The target is the glycine cleavage system transcriptional repressor from Gammaproteobacteria.

Target sequence: MPQYLVLTAMGSDRTGCVSELTKLASECECNILDSRMAIFGSEFTFIMLLTGDTRAINKIEMKIPQLAHSLDLITMMKRTSGHRTFDLVKHYRAEYSGIDQPGILKAMTAFFATRKIDISSLKSKIDPKTNHMSANILFALTEKISIDELEYDFLELCQQTDVQGFIIKANANLLQ

Starting minibinder sequence: SEAYKAKIRKLIAVVQKQMDEINAEIAARSLTGDLSEENRERKSRLHKMYDYLEEFLNWLLSQL

Every structure and every effect on binding described here came from computational prediction, and none was measured.

The first step, p.Tyr50Lys in the binder's second helix, was expected to reduce affinity sharply. Tyr50 had rested against the target's Lys169, but with lysine there the complex could not be modelled reliably. The swap probably removed a useful aromatic surface while bringing like charges together. The starting design remained the template, the base for further swaps.

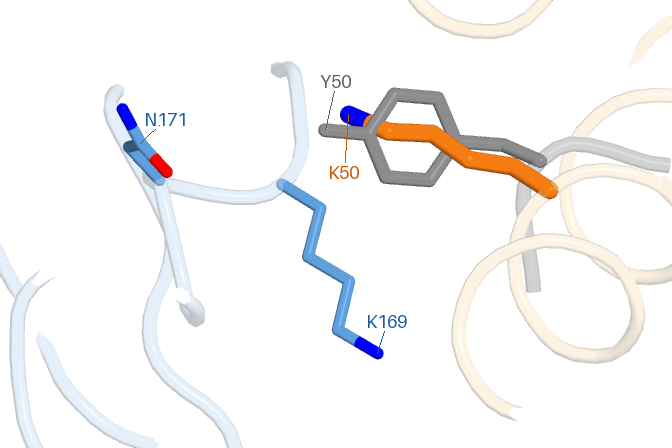
The p.Tyr50Lys swap near the target's Lys169 and Asn171, with the old side chain in gray, the new one in orange and target residues in blue. Dashes in these pictures mark polar contacts in a single prediction; the text follows the consensus of the predictions, so the two can differ.

In the first helix, p.Leu11Tyr was expected to leave affinity about the same. Leucine had touched the target's Thr8, Met10 and Met76. Tyrosine kept Met10, reached Ile74 and hydrogen-bonded to Glu43, but gave up Thr8 and Met76. The gains and losses seemed to balance, and the template kept leucine.

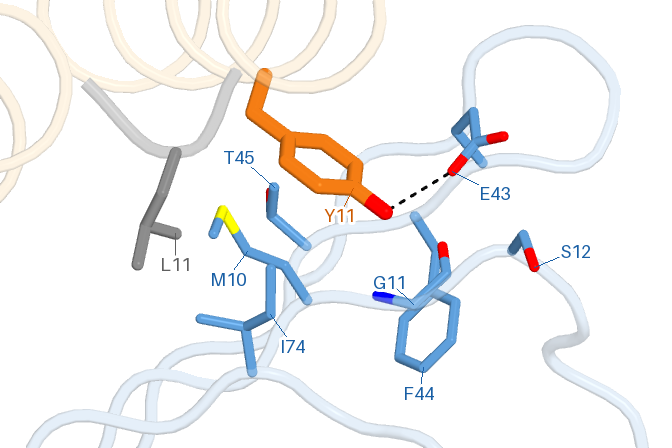
The p.Leu11Tyr swap with the target's Met10, Glu43 and Ile74.

For p.Gln16Met, also in the first helix, no real change in affinity was expected. Glutamine had no consistent partner on the target, whereas methionine reached the target's Leu174. This hydrophobic contact was perhaps too peripheral to matter, and the swap was not kept.

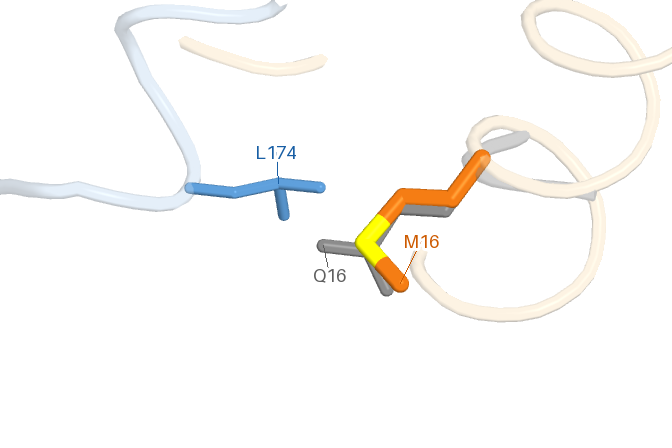
The p.Gln16Met swap beside the target's Leu174.

The paired swap p.Ile26Thr/p.Tyr52Trp, spanning both helices, was expected to have little effect on affinity. Threonine met the target's Ile168, as isoleucine had. Tyr52 had lain against the target's Tyr4, Leu49, Thr80 and Gly82, while tryptophan moved to Val6, Thr8 and the strand from Met76 to Lys78, hydrogen-bonding to Thr8. The binder's Lys43 also lost its salt bridge to the target's Glu151. The rearrangement brought no net benefit, so the template stood.

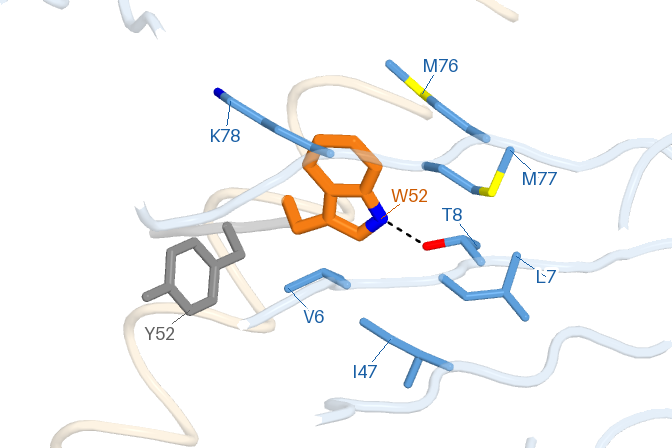
The p.Tyr52Trp swap among the target's Val6, Thr8, Met76, Met77 and Lys78.

Next came p.His47Arg in the second helix, which was expected to enhance affinity. Histidine had touched the target's Ile147 and hydrogen-bonded to Glu151. Arginine kept Ile147, added contact with Lys169 and formed salt bridges with Asp148 and Glu151. Its long, positively charged side chain probably suited this acidic helix better than the shorter, mostly neutral histidine. This design became the template.

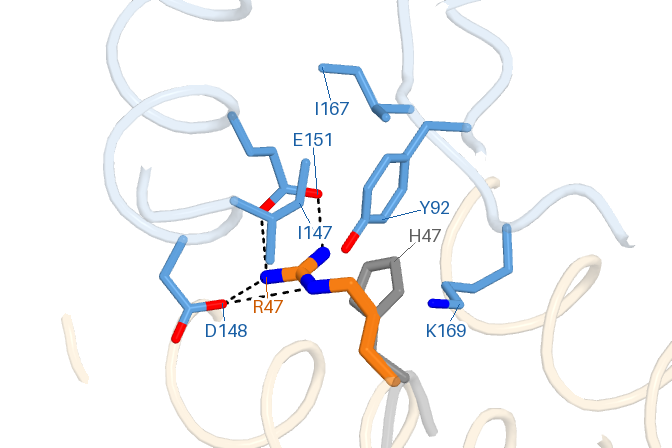
The p.His47Arg swap with the target's Ile147, Asp148, Glu151 and Lys169.

Tried again on the new template, p.Leu11Tyr was once more expected to leave affinity essentially unchanged. Leucine had contacted the target's Thr8 and Met10. Tyrosine lay against Met10, Glu43 and Ile74 and hydrogen-bonded to Glu43 and the backbone of Gly11. New hydrogen bonds need not help, since polar groups give up bonds to water to form them. Leucine stayed.

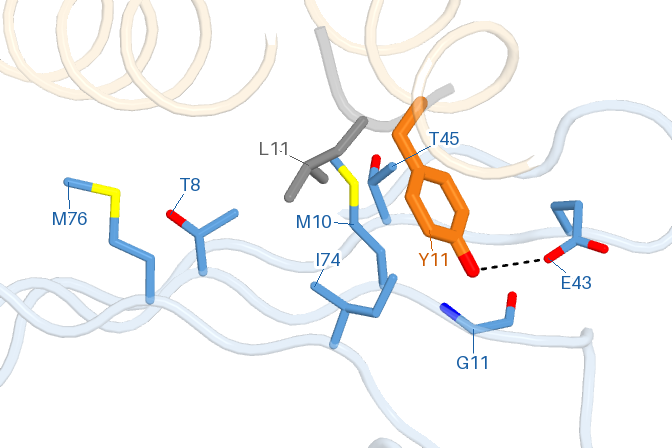
The p.Leu11Tyr swap with the target's Thr8, Met10, Gly11, Glu43 and Ile74.

With p.Glu55Asn, in the second helix, affinity was expected to hold steady. Glutamate had touched the target's Thr80 and hydrogen-bonded to the backbone of Ser81, while the shorter asparagine only grazed Met76 and Lys78. The glutamate's contacts therefore appeared dispensable, though the template was left as it was.

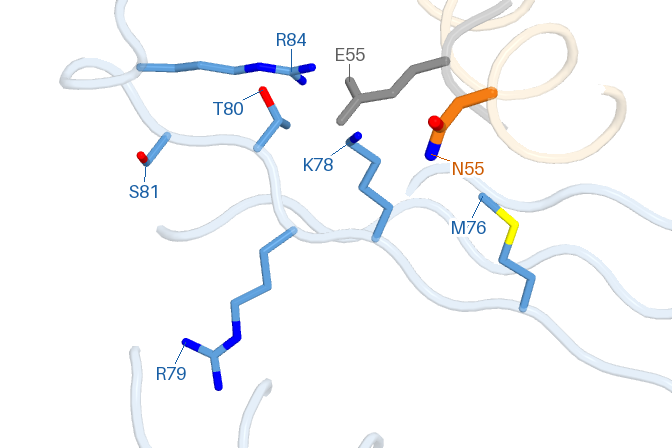
The p.Glu55Asn swap near the target's Met76, Lys78, Thr80 and Ser81.

The first-helix swap p.Gln18Gly was expected neither to enhance nor to reduce affinity appreciably. Glutamine had leaned on and hydrogen-bonded to the target's Arg36, which glycine hardly reached. The binder's Glu21 formed a salt bridge with that arginine instead, possibly making up the loss. The swap was not carried forward.

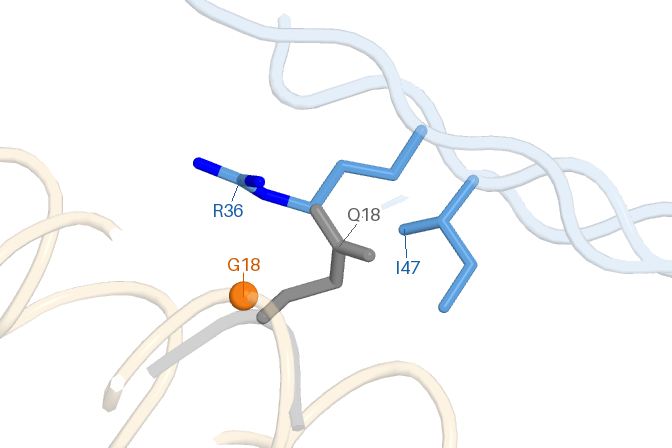
The p.Gln18Gly swap near the target's Arg36 and Ile47.

Together, the second-helix swaps p.Tyr50Trp/p.Glu55Leu were expected to enhance affinity. Where tyrosine had met only the target's Lys169, the larger tryptophan ring also covered Ala170 and Asn171. Leu55 gave up the glutamate's contacts with the target's Thr80 and Ser81 and settled against Lys78, whose long carbon chain can partner a nonpolar group. The binder's Met49 and Leu53 also gained contact with the target's Ile47. Better nonpolar packing was a plausible cause, but neither swap was tried alone, so the credit could not be divided. Both entered the template.

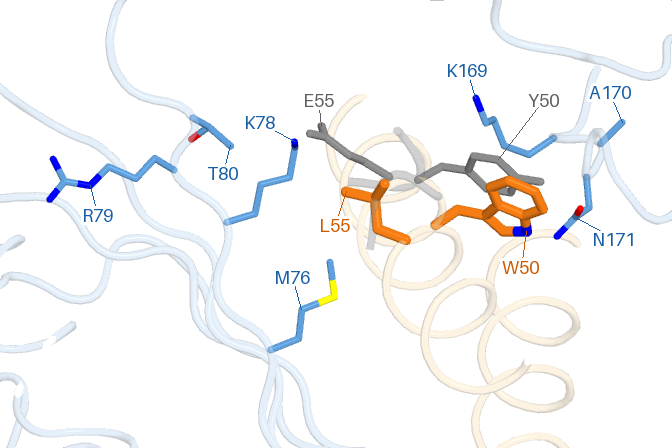
The p.Tyr50Trp/p.Glu55Leu swaps with the target's Lys78, Thr80, Lys169, Ala170 and Asn171.

Little change in affinity was expected from p.Arg40Gln, early in the second helix. Arginine had rested on the target's Tyr152, whereas glutamine turned to Asp148 and hydrogen-bonded to its backbone. One contact apparently stood in for the other, and the template retained arginine.

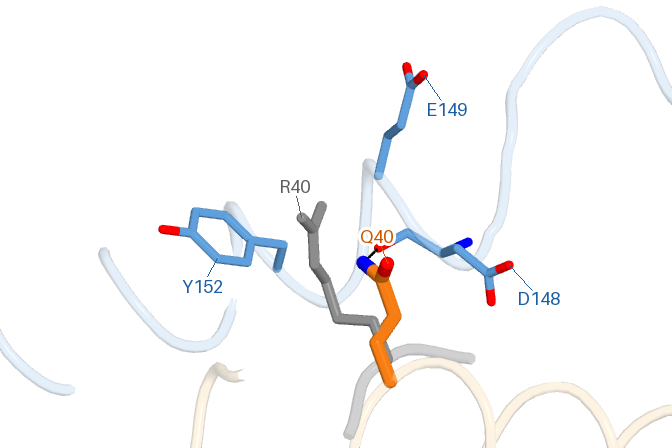
The p.Arg40Gln swap near the target's Asp148 and Tyr152.

The step p.Asn23Ser, in the first helix, was expected to reduce affinity greatly. Asparagine had fitted against the target's Ile168 and Lys169 and hydrogen-bonded to the Lys169 backbone. Serine kept only the Ile168 contact, presumably being too short to make the bond. A backbone partner has little freedom to move, so this bond may have helped fix the helix in place. Asn23 stayed in the template.

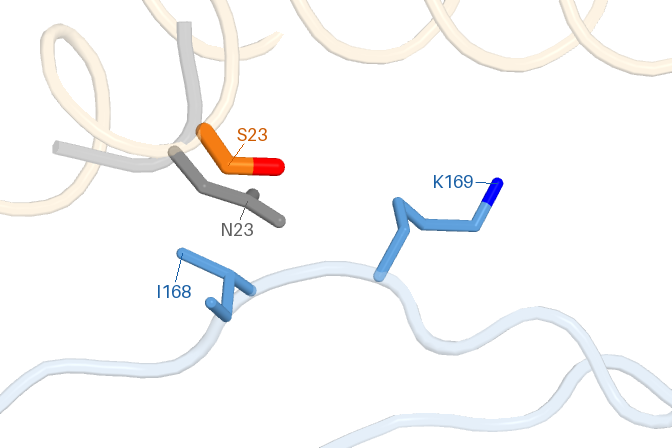
The p.Asn23Ser swap beside the target's Ile168 and Lys169.

For p.Phe56Gln, in the second helix, the expectation was roughly equal affinity. Phenylalanine had covered the target's Thr8, Met10 and Met76. Glutamine kept Met10 and hydrogen-bonded to Thr8, while the binder's Val14 and Lys17 gained contacts at the target's Ile39. These may have offset the loss of the ring. The template was unchanged.

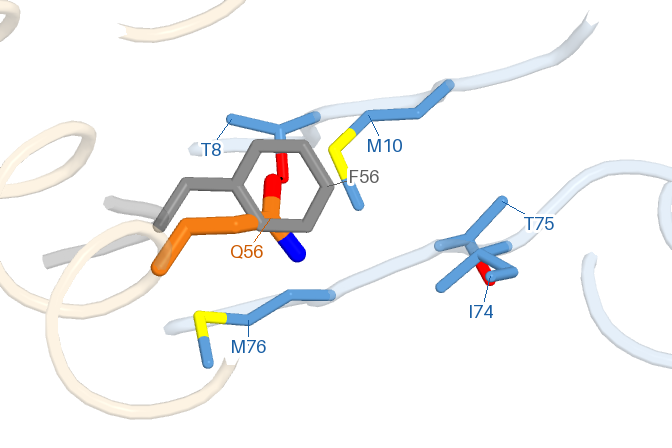
The p.Phe56Gln swap with the target's Thr8, Met10 and Met76.

The charge reversal p.Arg45Glu, in the same helix, was expected to enhance affinity. Arginine had only brushed the target's Asp34. Glutamate formed a salt bridge with the target's Arg36, and its own backbone hydrogen-bonded to that residue too. Replacing a positive charge near Arg36 with a negative one was the likely benefit, although the binder's Lys7 and Leu11 also gained contact with the target's Ile74. The template now carried Glu45.

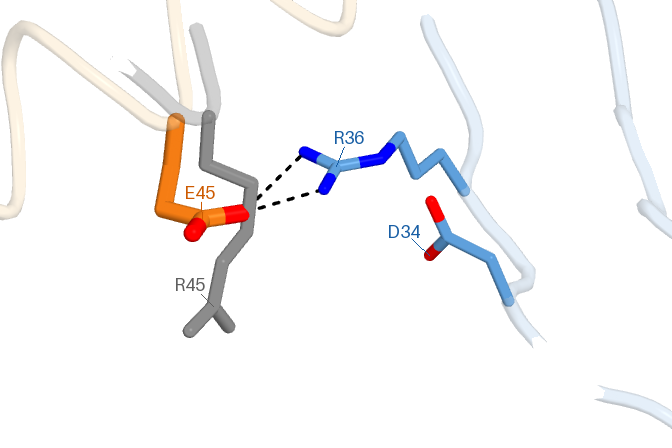
The p.Arg45Glu swap near the target's Asp34 and Arg36.

At the neighboring position, p.Ser44Phe was expected to make little difference to affinity. Serine had hydrogen-bonded to the target's Asp148, and phenylalanine found no lasting partner. The binder's Arg47 also lost its salt bridge to Asp148, but the binder's Arg40 formed one in its place, which may have cushioned the change. Serine was retained.

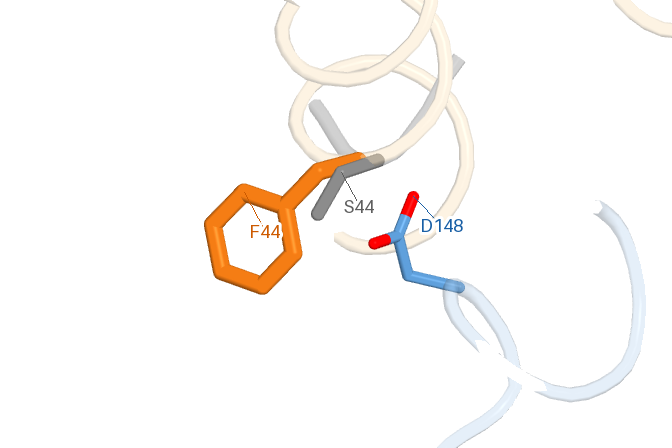
The p.Ser44Phe swap beside the target's Asp148.

A large reduction in affinity was expected from p.Asn23Ile/p.Glu54Ser, which altered both helices. Isoleucine touched the target's Ile168 and Leu174, but its nonpolar side chain could not replace the asparagine's hydrogen bond to the Lys169 backbone. Ser54 lost the bond that glutamate had made to the target's Asn171. The earlier result with serine at position 23 pointed to the missing asparagine as a likely cause, though the swap at 54 may have contributed. Neither was kept.

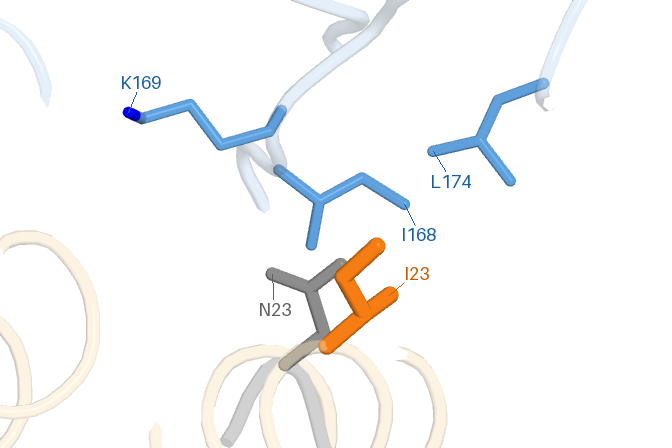
The p.Asn23Ile swap with the target's Ile168, Lys169 and Leu174.

Back in the first helix, p.Leu11Met was expected to leave affinity much as it was. Methionine met the target's Met10 and Ile74, just as leucine had. Taken with the tyrosine results, this suggested that the site accepted several bulky, largely nonpolar side chains. The template kept leucine.

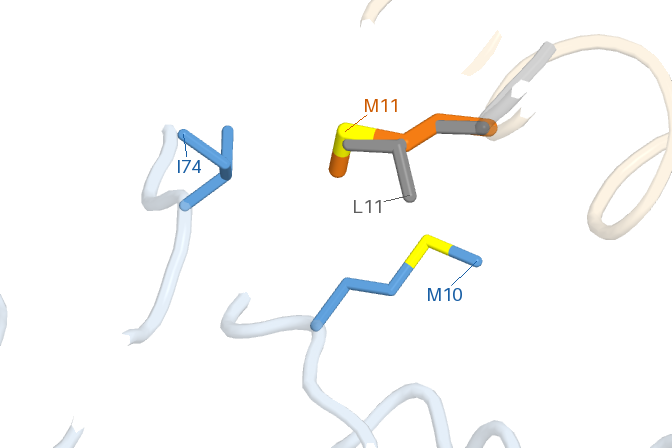
The p.Leu11Met swap with the target's Met10 and Ile74.

The pair p.Lys17Asp/p.Leu55Gln, again spanning both helices, was expected to reduce affinity. Lys17 had lain against the target's Phe40, which the short aspartate scarcely reached. Leu55 had nestled among the target's Val6, Met76 and Lys78, whereas glutamine made only glancing contact with Thr80, Ser81 and Thr85. The binder also shifted on the target. Lost nonpolar contact at either position could have been responsible, and the template took neither swap.

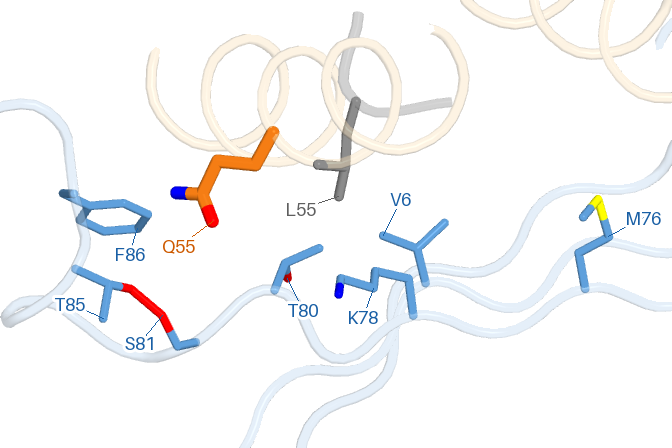
The p.Leu55Gln swap near the target's Val6, Met76, Lys78, Thr80, Ser81 and Thr85.

The best design overall was therefore the template carrying p.Arg45Glu/p.His47Arg/p.Tyr50Trp/p.Glu55Leu. It was expected to have much higher affinity than the starting design, and its interface was predicted with confidence.

Final sequence: SEAYKAKIRKLIAVVQKQMDEINAEIAARSLTGDLSEENRERKSELRKMWDYLELFLNWLLSQL

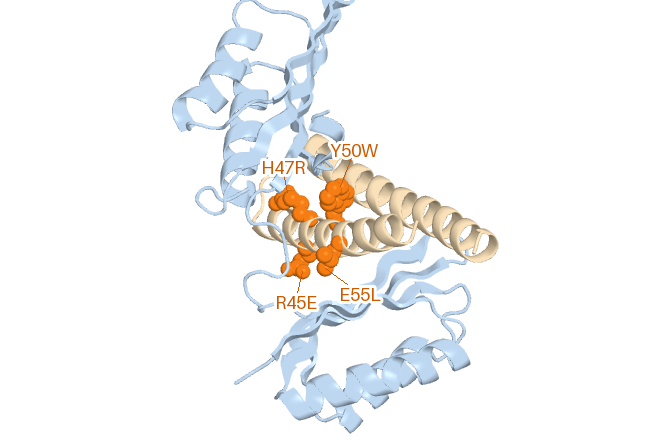
The whole final complex, with the target in pale blue, the binder in pale orange and the side chains that differ from the start as orange spheres.

The predictions favored a binder that engaged the target's strand around Lys169 closely. That meant asparagine at binder position 23, hydrogen-bonded to the Lys169 backbone, and an aromatic ring at 50 lying against the same residue. Tryptophan filled that role in the best design, where the binder's Asp51 also formed salt bridges with the target's Lys90 and Lys169.

They also favored matching the target's local charges, with arginine at binder position 47 facing Asp148 and Glu151, and glutamate at 45 facing Arg36. The target's largely nonpolar surface around Val6, Met10, Ile74 and Met76 was covered by the binder's Leu11, Leu55, Phe56 and Trp59. Leucine at 55 was favored only as part of a pair, and this surface allowed some variety, including tyrosine or methionine at 11 and glutamine at 56. The swaps tried at binder positions 16, 18, 40 and 44, and at 26 and 52 together, made little predicted difference.

The predictions argued most strongly against replacing the binder's Asn23 with a side chain that lost the backbone bond, and against putting lysine at 50 beside the target's Lys169. Less severely, they disfavored combining aspartate at 17 with glutamine at 55, which drew both positions away from nonpolar contacts.